# A minibinder for the helical face of a periplasmic heavy metal sensor

This site posed a problem of mixed chemistry: small alanines and larger hydrophobic side chains lay among glutamates and other polar groups. A binder had to cover the oily patches without stranding charges away from water. The target was a periplasmic heavy metal sensor from a Gammaproteobacteria bacterium, and the binder was a 76-residue miniprotein.

Target sequence, possibly a single domain: MKRVLLAVLALAPQASMSANQSPYAGEQLRPIASMSSQEIISLRSGEGMGFAKLAELNHYPGPKHVLELADDLGLTPSQLSQTEALFKEMKSNAMALGEELIEAETTLDSEFSGGSISARKLESALLAIATIRAQLRYVHLEAHLRQKKILTKEQVARYDEARGYRGKAHKHSGHSGSHD

Starting design: SVKVFIIFIKLIQSIIFGNEKKYKELKKKYPKYVELMEKLYDKAMSKGGELNAEVFQKLKKEFLEEGEEIEKKEKQ

Predicted structure:
């Protein structure tokens, strides 16, 4: 055990010098080979992980940063209360789905390492994993949809400004009229 | 709901991998949801099918729809 572990660790510092060394070298020792420890931590904590980036960048603010900007946006007590509840619900659901994803990936990893995977199991397992990933992304995106409904149009614009999102610098109202 | 969704995932995963111990645990914890899954799975597999993508999506849709009604009754 200690000699095998030490030999693997001793090879890792020298691995970058071999042209045939896998970029995956050492990752076979991970709890889930295909998932970094940071990825697992983020899933367990319910972090956004970029799931709602398309909403964030298209005028659908998220509850986390709305709470951080609450004073700057002038949130009413009702808006603050609704946003706090929304954030809590979203994070709780994301954490639960994150744990489910980790479990599903762990099971698939075990099937490969134990040599018991088949093409049929693989297809079904990947469908389940894809479904969990879609639901996790849905939880984050849907929270942005609900957040926008809590805010006024003016508050959404304020949010985008405070976050540095500038989307239409190239658009002019008279541009299409220049054709004749 | 996320609860019903996670129960579906746990059940379908136990079926995919033949995890009988986990399935029995789920049956004790969620008897009405397991009963629902058994009904839907038997119906889906009676067409000579295997758990392919089409069957998976149909099971998911029906389980989530009917499982929401189970969850509603549990809150009464």

Each effect below reflects how a structure prediction model judged the interface, so structures and outcomes were computed, not measured. Every variant was made from the best design so far and compared with it. Mutations were always in the binder, and all residues numbered 93 or higher belong to the target.

## Helix 4 and the length of helix 1

The first variant changed F to Y at position 56, in binder helix 4, where the phenylalanine rested against the target's L127 and A128. Computed binding went down. The tyrosine kept both contacts and hydrogen-bonded to T131, which binder I9 now touched as well. Burying a hydroxyl may have cost more than the new bond repaid, and the starting design stayed.

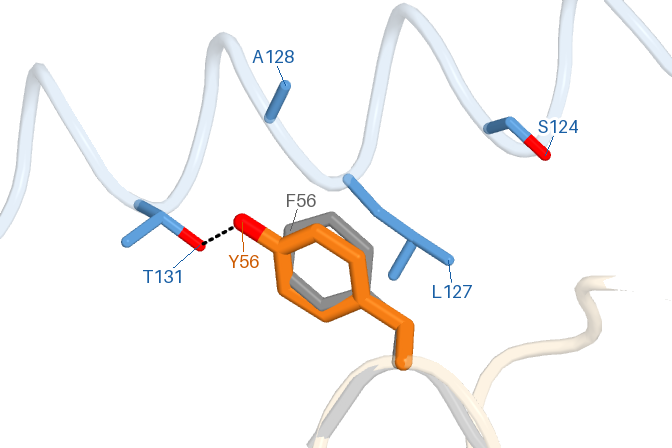
F to Y at position 56 beside the target's L127, A128 and T131, with the old side chain gray, the new one orange and target residues blue. Throughout, dashed lines are the polar contacts of just the one model drawn; only those that persist from model to model count as bonds in the text.

In helix 1, the isoleucine lying on the target's A96 and L97 was shortened by a change of I to V at position 6. Predicted affinity was about the same. Valine touched E100 instead, and its similar branched, hydrophobic shape probably made it an adequate substitute. The mutation was not kept.

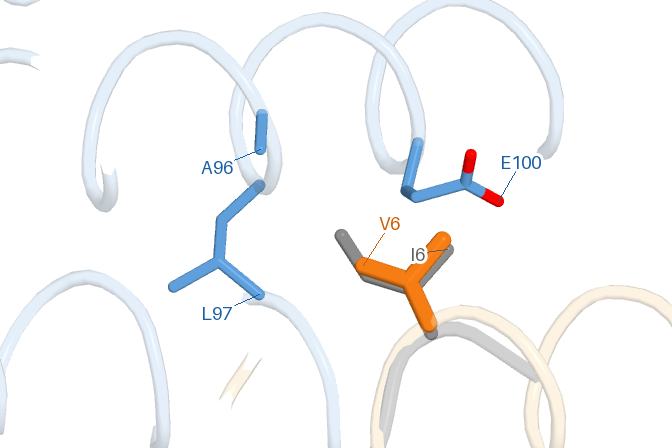
I to V at position 6, with the target's A96, L97 and E100.

Further along that helix, F to N at position 17 replaced a ring that spanned the target's T107, E111, K121 and A125. Predicted affinity was lower. Asparagine only grazed T107 and E111, and binder K10 lost its salt bridge to E103. A small amide apparently could not cover the same surface, and F17 stayed.

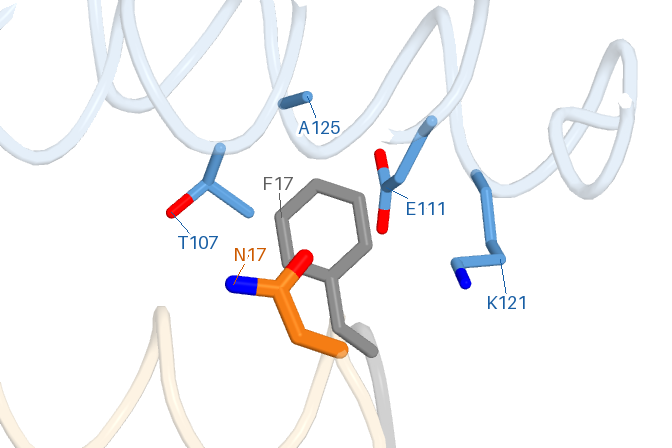
F to N at position 17, with the target's T107, E111, K121 and A125.

The same ring, with the same contacts, was exchanged in F to Q at position 17. Computed binding went down sharply, so this too was dropped. Glutamine lay against T107 alone, while binder Q13 settled onto A128. Both amides suggested a need for a broad nonpolar surface, though the contacts did not explain why the longer one fared worse.

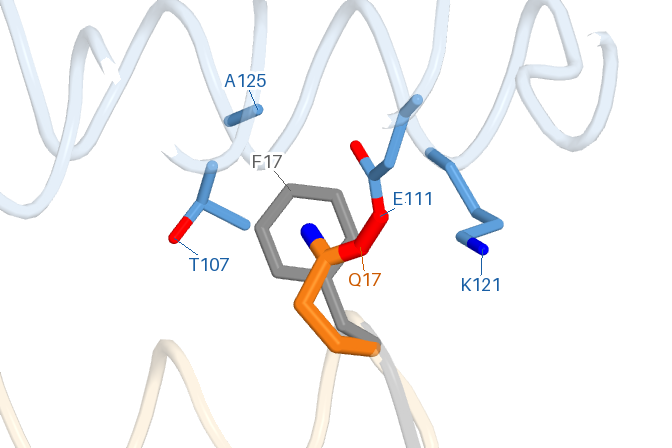
F to Q at position 17, with the target's T107, E111, K121 and A125.

The mutation I to N at position 9 removed a helix 1 side chain that sat against the target's E100 and I132. It gave a lower predicted affinity and was set aside. Asparagine still touched I132 and hydrogen-bonded to E100, and binder K60 reached T131. An amide readily bonds with water anyway, so the new bond probably did not offset the lost hydrophobic burial.

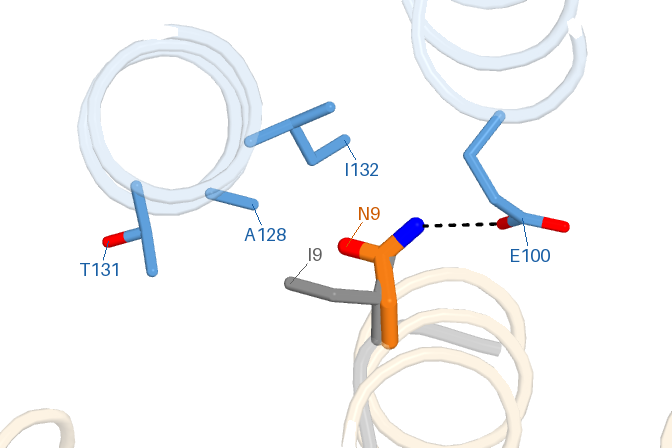
I to N at position 9, with the target's E100, A128, T131 and I132.

Back in helix 4, F to L at position 56 put an aliphatic side chain where the ring had met the target's L127 and A128. Computed binding went down, leaving the starting design in place. Leucine held L127 but not A128, although binder I9 picked up T131. Hydrophobicity alone seemed insufficient without the ring's reach.

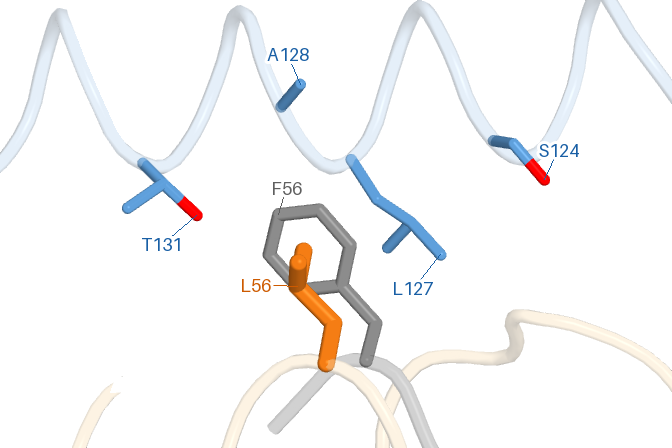
F to L at position 56, with the target's S124, L127, A128 and T131.

## The middle of helix 1 and its neighbors

Another variant changed Q to M at position 13, where glutamine only brushed the target's A104, A125 and A128. Computed binding went up, and this became the best design so far. Methionine packed against all those alanines and T107. Elsewhere, binder I9 reached A128, F17 reached I117, and K22 in helix 2 formed a salt bridge with E103. Alanines leave shallow nonpolar hollows, which a flexible, hydrophobic side chain probably filled better than an amide.

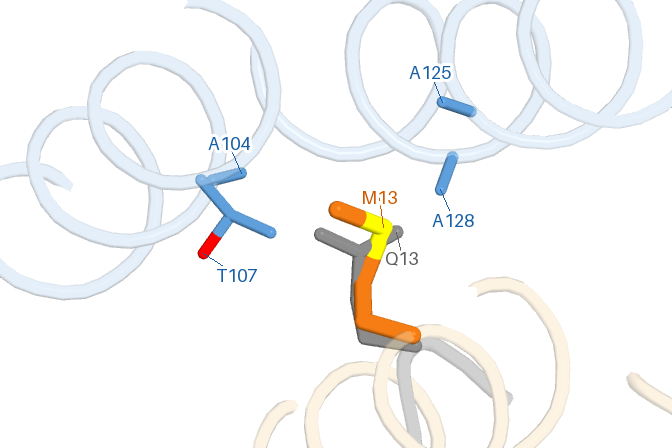
Q to M at position 13, with the target's A104, T107, A125 and A128.

With M13 in place, I to A at position 6 trimmed a residue that now touched the target's A96, L97 and E100. Predicted affinity was lower, and I6 stayed. Alanine kept only E100, a contact that binder I9 lost, while E50 came to lie against R120. Valine had been tolerated here, so a lone methyl group was probably too little bulk.

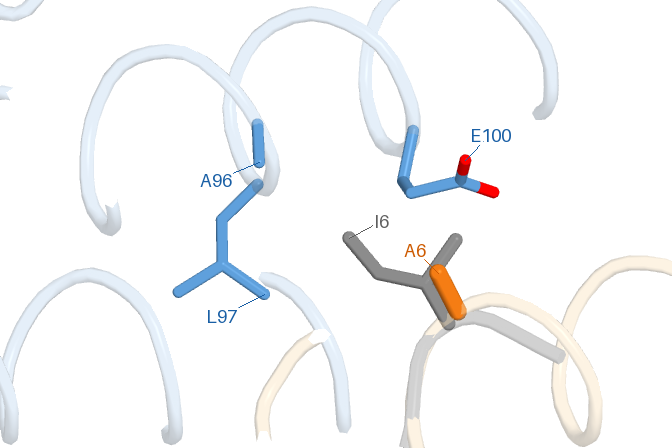
I to A at position 6, with the target's A96, L97 and E100.

The change of I to N at position 9 was repeated in this background, where the isoleucine contacted the target's E100, A128 and I132. Computed binding went down steeply, and the variant was discarded. Asparagine hydrogen-bonded to E100 and touched I132 but missed A128. Binder I6 lost E100, and E50 leaned on R120. The larger penalty suggested that polarity was costlier within the nonpolar cluster that now included M13.

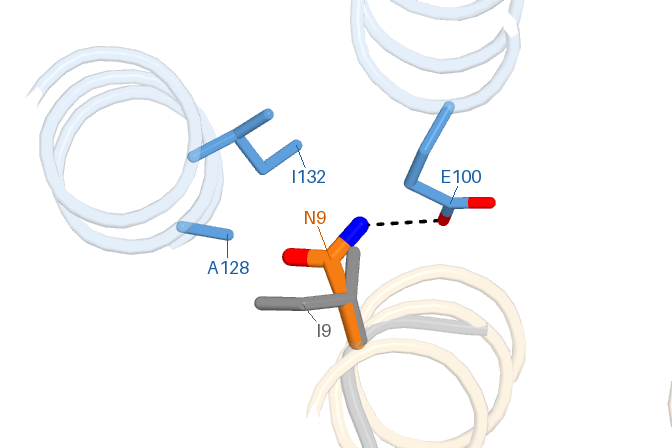
I to N at position 9 in the M13 design, with the target's E100, A128 and I132.

Also revisited was F to L at position 56, whose ring now covered the target's L127, A128 and T131. Predicted affinity was much lower, so F56 remained. Leucine touched only L127, while binder I9 lost A128 and M13 lost both A125 and A128. The ring seemed to support the packing of helix 1 as well as making contacts of its own.

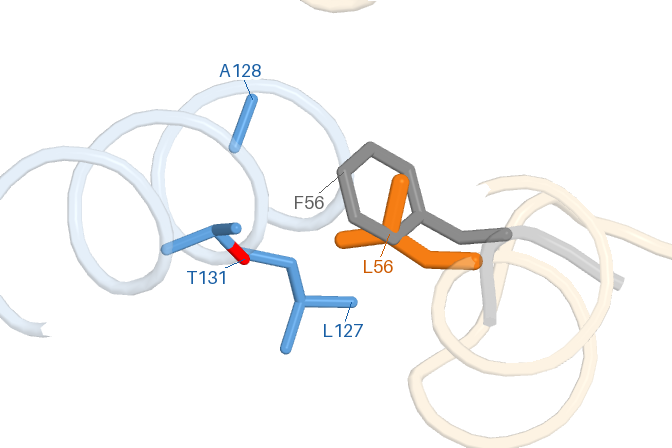
F to L at position 56 in the M13 design, with the target's L127, A128 and T131.

## The amino-terminal turns of helix 1

The mutation F to I at position 5 replaced a ring nestled among the target's L97, T131, I132 and Q135. Predicted affinity was higher, and this variant, carrying I5 and M13, became the best design so far. Isoleucine touched only Q135, while binder I9 gained T131 and A53 lost L127. These contacts did not readily explain the gain, though a smaller side chain may have let the helix seat more comfortably.

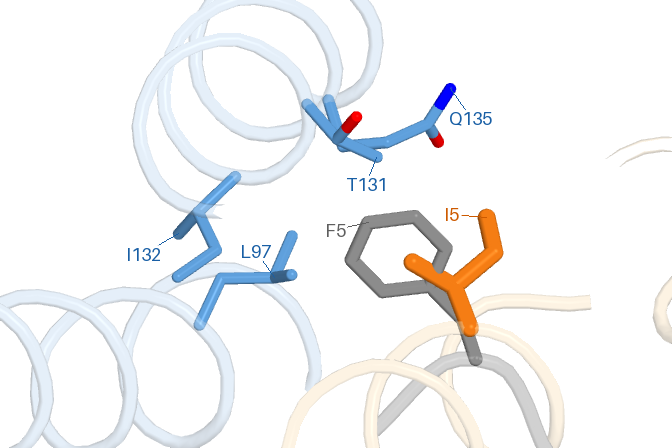
F to I at position 5, with the target's L97, T131, I132 and Q135.

Next door, I to V at position 6 was tried again, on an isoleucine touching the target's A96, L97 and E100. Computed binding was essentially unchanged, and I6 was retained. Valine contacted only E100, suggesting that the reach to A96 and L97 was dispensable if a branched hydrophobic residue remained.

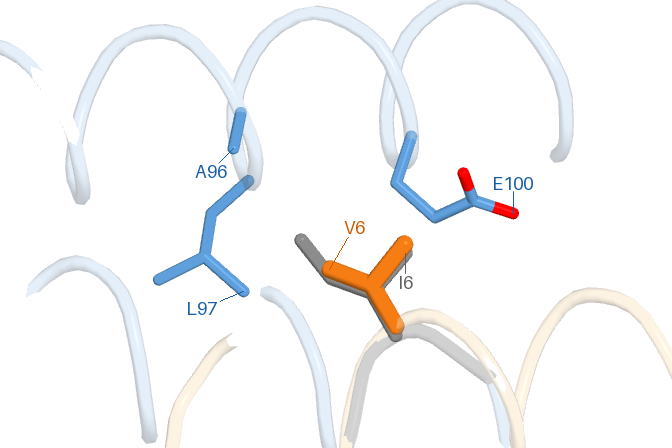
I to V at position 6 in the I5 and M13 design, with the target's A96, L97 and E100.

A change of K to F at position 10 replaced a lysine that lay along the target's E100 and formed salt bridges with E100 and E103. Computed binding went down a long way, and the mutation was dropped. The ring still rested on E100, but both bridges were gone, probably leaving the carboxylates partly covered and without that balancing charge.

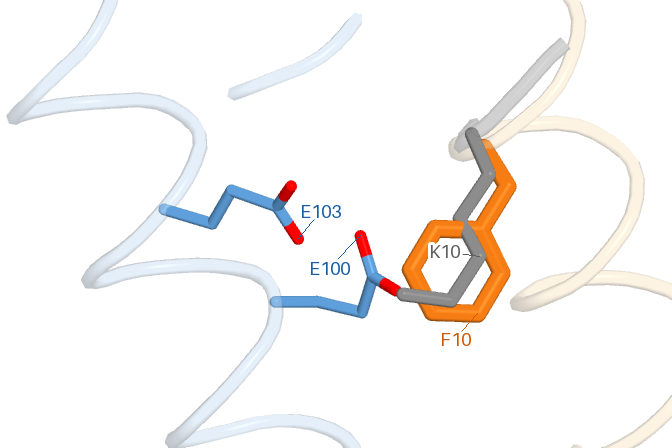
K to F at position 10, with the target's E100 and E103.

The lysine bridging those target glutamates was also replaced in K to L at position 10. Predicted affinity was lower, so K10 stayed. Leucine touched E100 without any salt bridge, and binder I9 lost its E100 contact. Neither hydrophobic substitute matched lysine, which pointed to the positive charge as the useful feature.

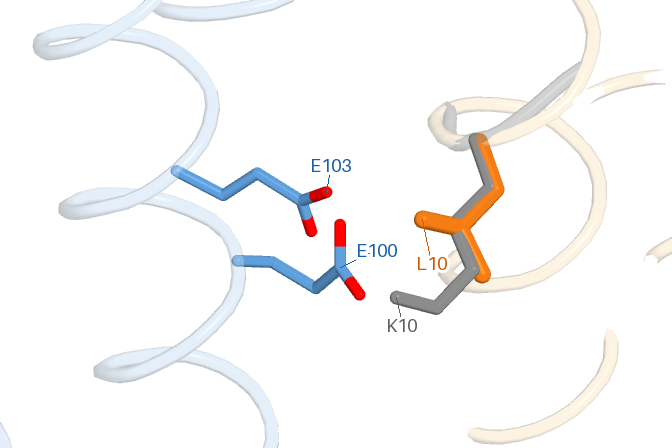
K to L at position 10, with the target's E100 and E103.

Near the tip of the helix, V to L at position 2 enlarged a residue that sat against the target's N93 and L97. Predicted affinity was far lower, and valine was kept. The model could not place this variant on the target reliably, so there were no trustworthy contacts to read. Crowding by the longer side chain was possible but unproven.

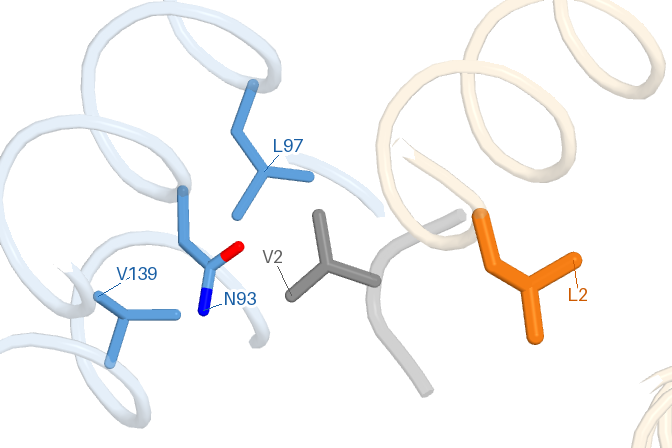
V to L at position 2, laid onto the earlier design's pose, with the target's N93, L97 and V139.

The variant with I to S at position 5 altered a residue whose only target partner was Q135. Computed binding went down, and I5 remained. Serine still touched Q135, so the contacts offered no explanation. Together with the phenylalanine result, this suggested that a medium-sized nonpolar residue suited the position.

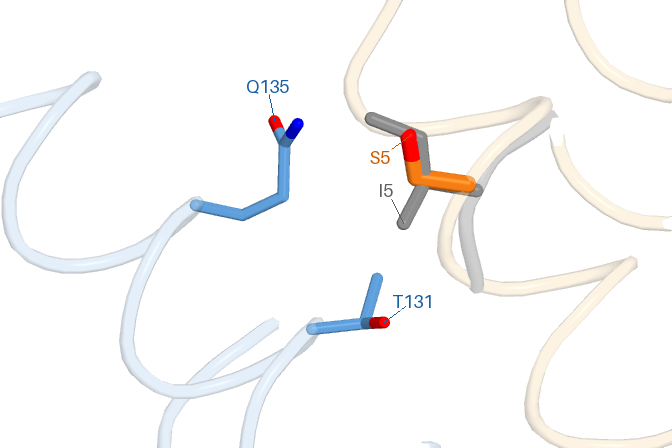
I to S at position 5, with the target's T131 and Q135.

A charge was introduced by I to K at position 6, where isoleucine met the target's A96, L97 and E100. The result was a lower predicted affinity, and the mutation was not kept. Lysine touched E100 without forming a salt bridge, and binder I9 lost E100, as it had with alanine here. A flexible, charged chain was probably a poor substitute for compact hydrophobic bulk.

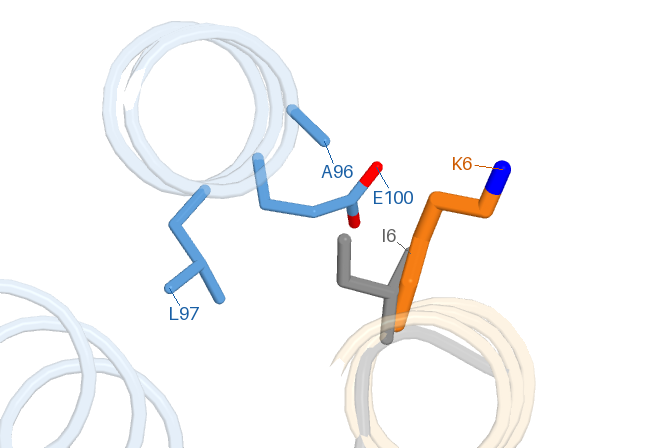
I to K at position 6, with the target's A96, L97 and E100.

## The loop before helix 4

The change of E to D at position 50 shortened an acidic loop residue that lay against the target's R120. Computed binding held about level, and E50 stayed. Aspartate kept the contact and added a salt bridge with R120. Water may have screened this pair enough that it added little.

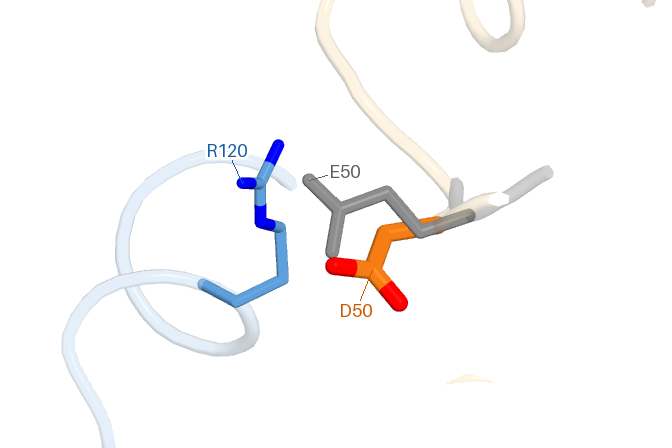
E to D at position 50, with the target's R120.

## The whole interface

The best design overall carried F to I at position 5 and Q to M at position 13. Its predicted affinity was far higher than that of the starting design, and its interface was modelled with confidence.

Final design: SVKVIIIFIKLIMSIIFGNEKKYKELKKKYPKYVELMEKLYDKAMSKGGELNAEVFQKLKKEFLEEGEEIEKKEKQ

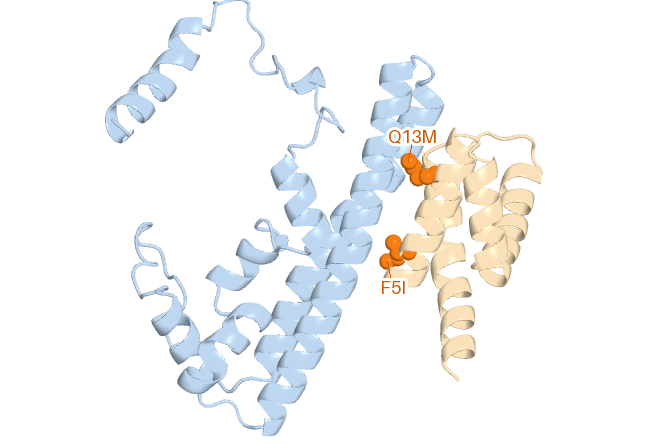
The final complex, with the target pale blue, the binder pale orange and the side chains that differ from the start as orange spheres.

The predictions favored a nonpolar core built on helix 1 and supported by helix 4. In the binder, this meant methionine at position 13 over the target's alanines, isoleucine at 9 against A128 and I132, and phenylalanine at both 17, near T107 and A125, and 56, on L127 and A128. Toward the amino terminus, they favored compact branched residues: valine at 2, isoleucine at 5, and isoleucine or valine at 6. Lysine at 10 was preferred beside the target's E100 and E103, while either acidic residue served at 50.

The changes they disfavored were polar groups in the core, even those that made a hydrogen bond, loss of the ring at 17 or 56, and loss of the charge at 10. Other choices to avoid were leucine at 2, phenylalanine or serine at 5, and alanine or lysine at 6.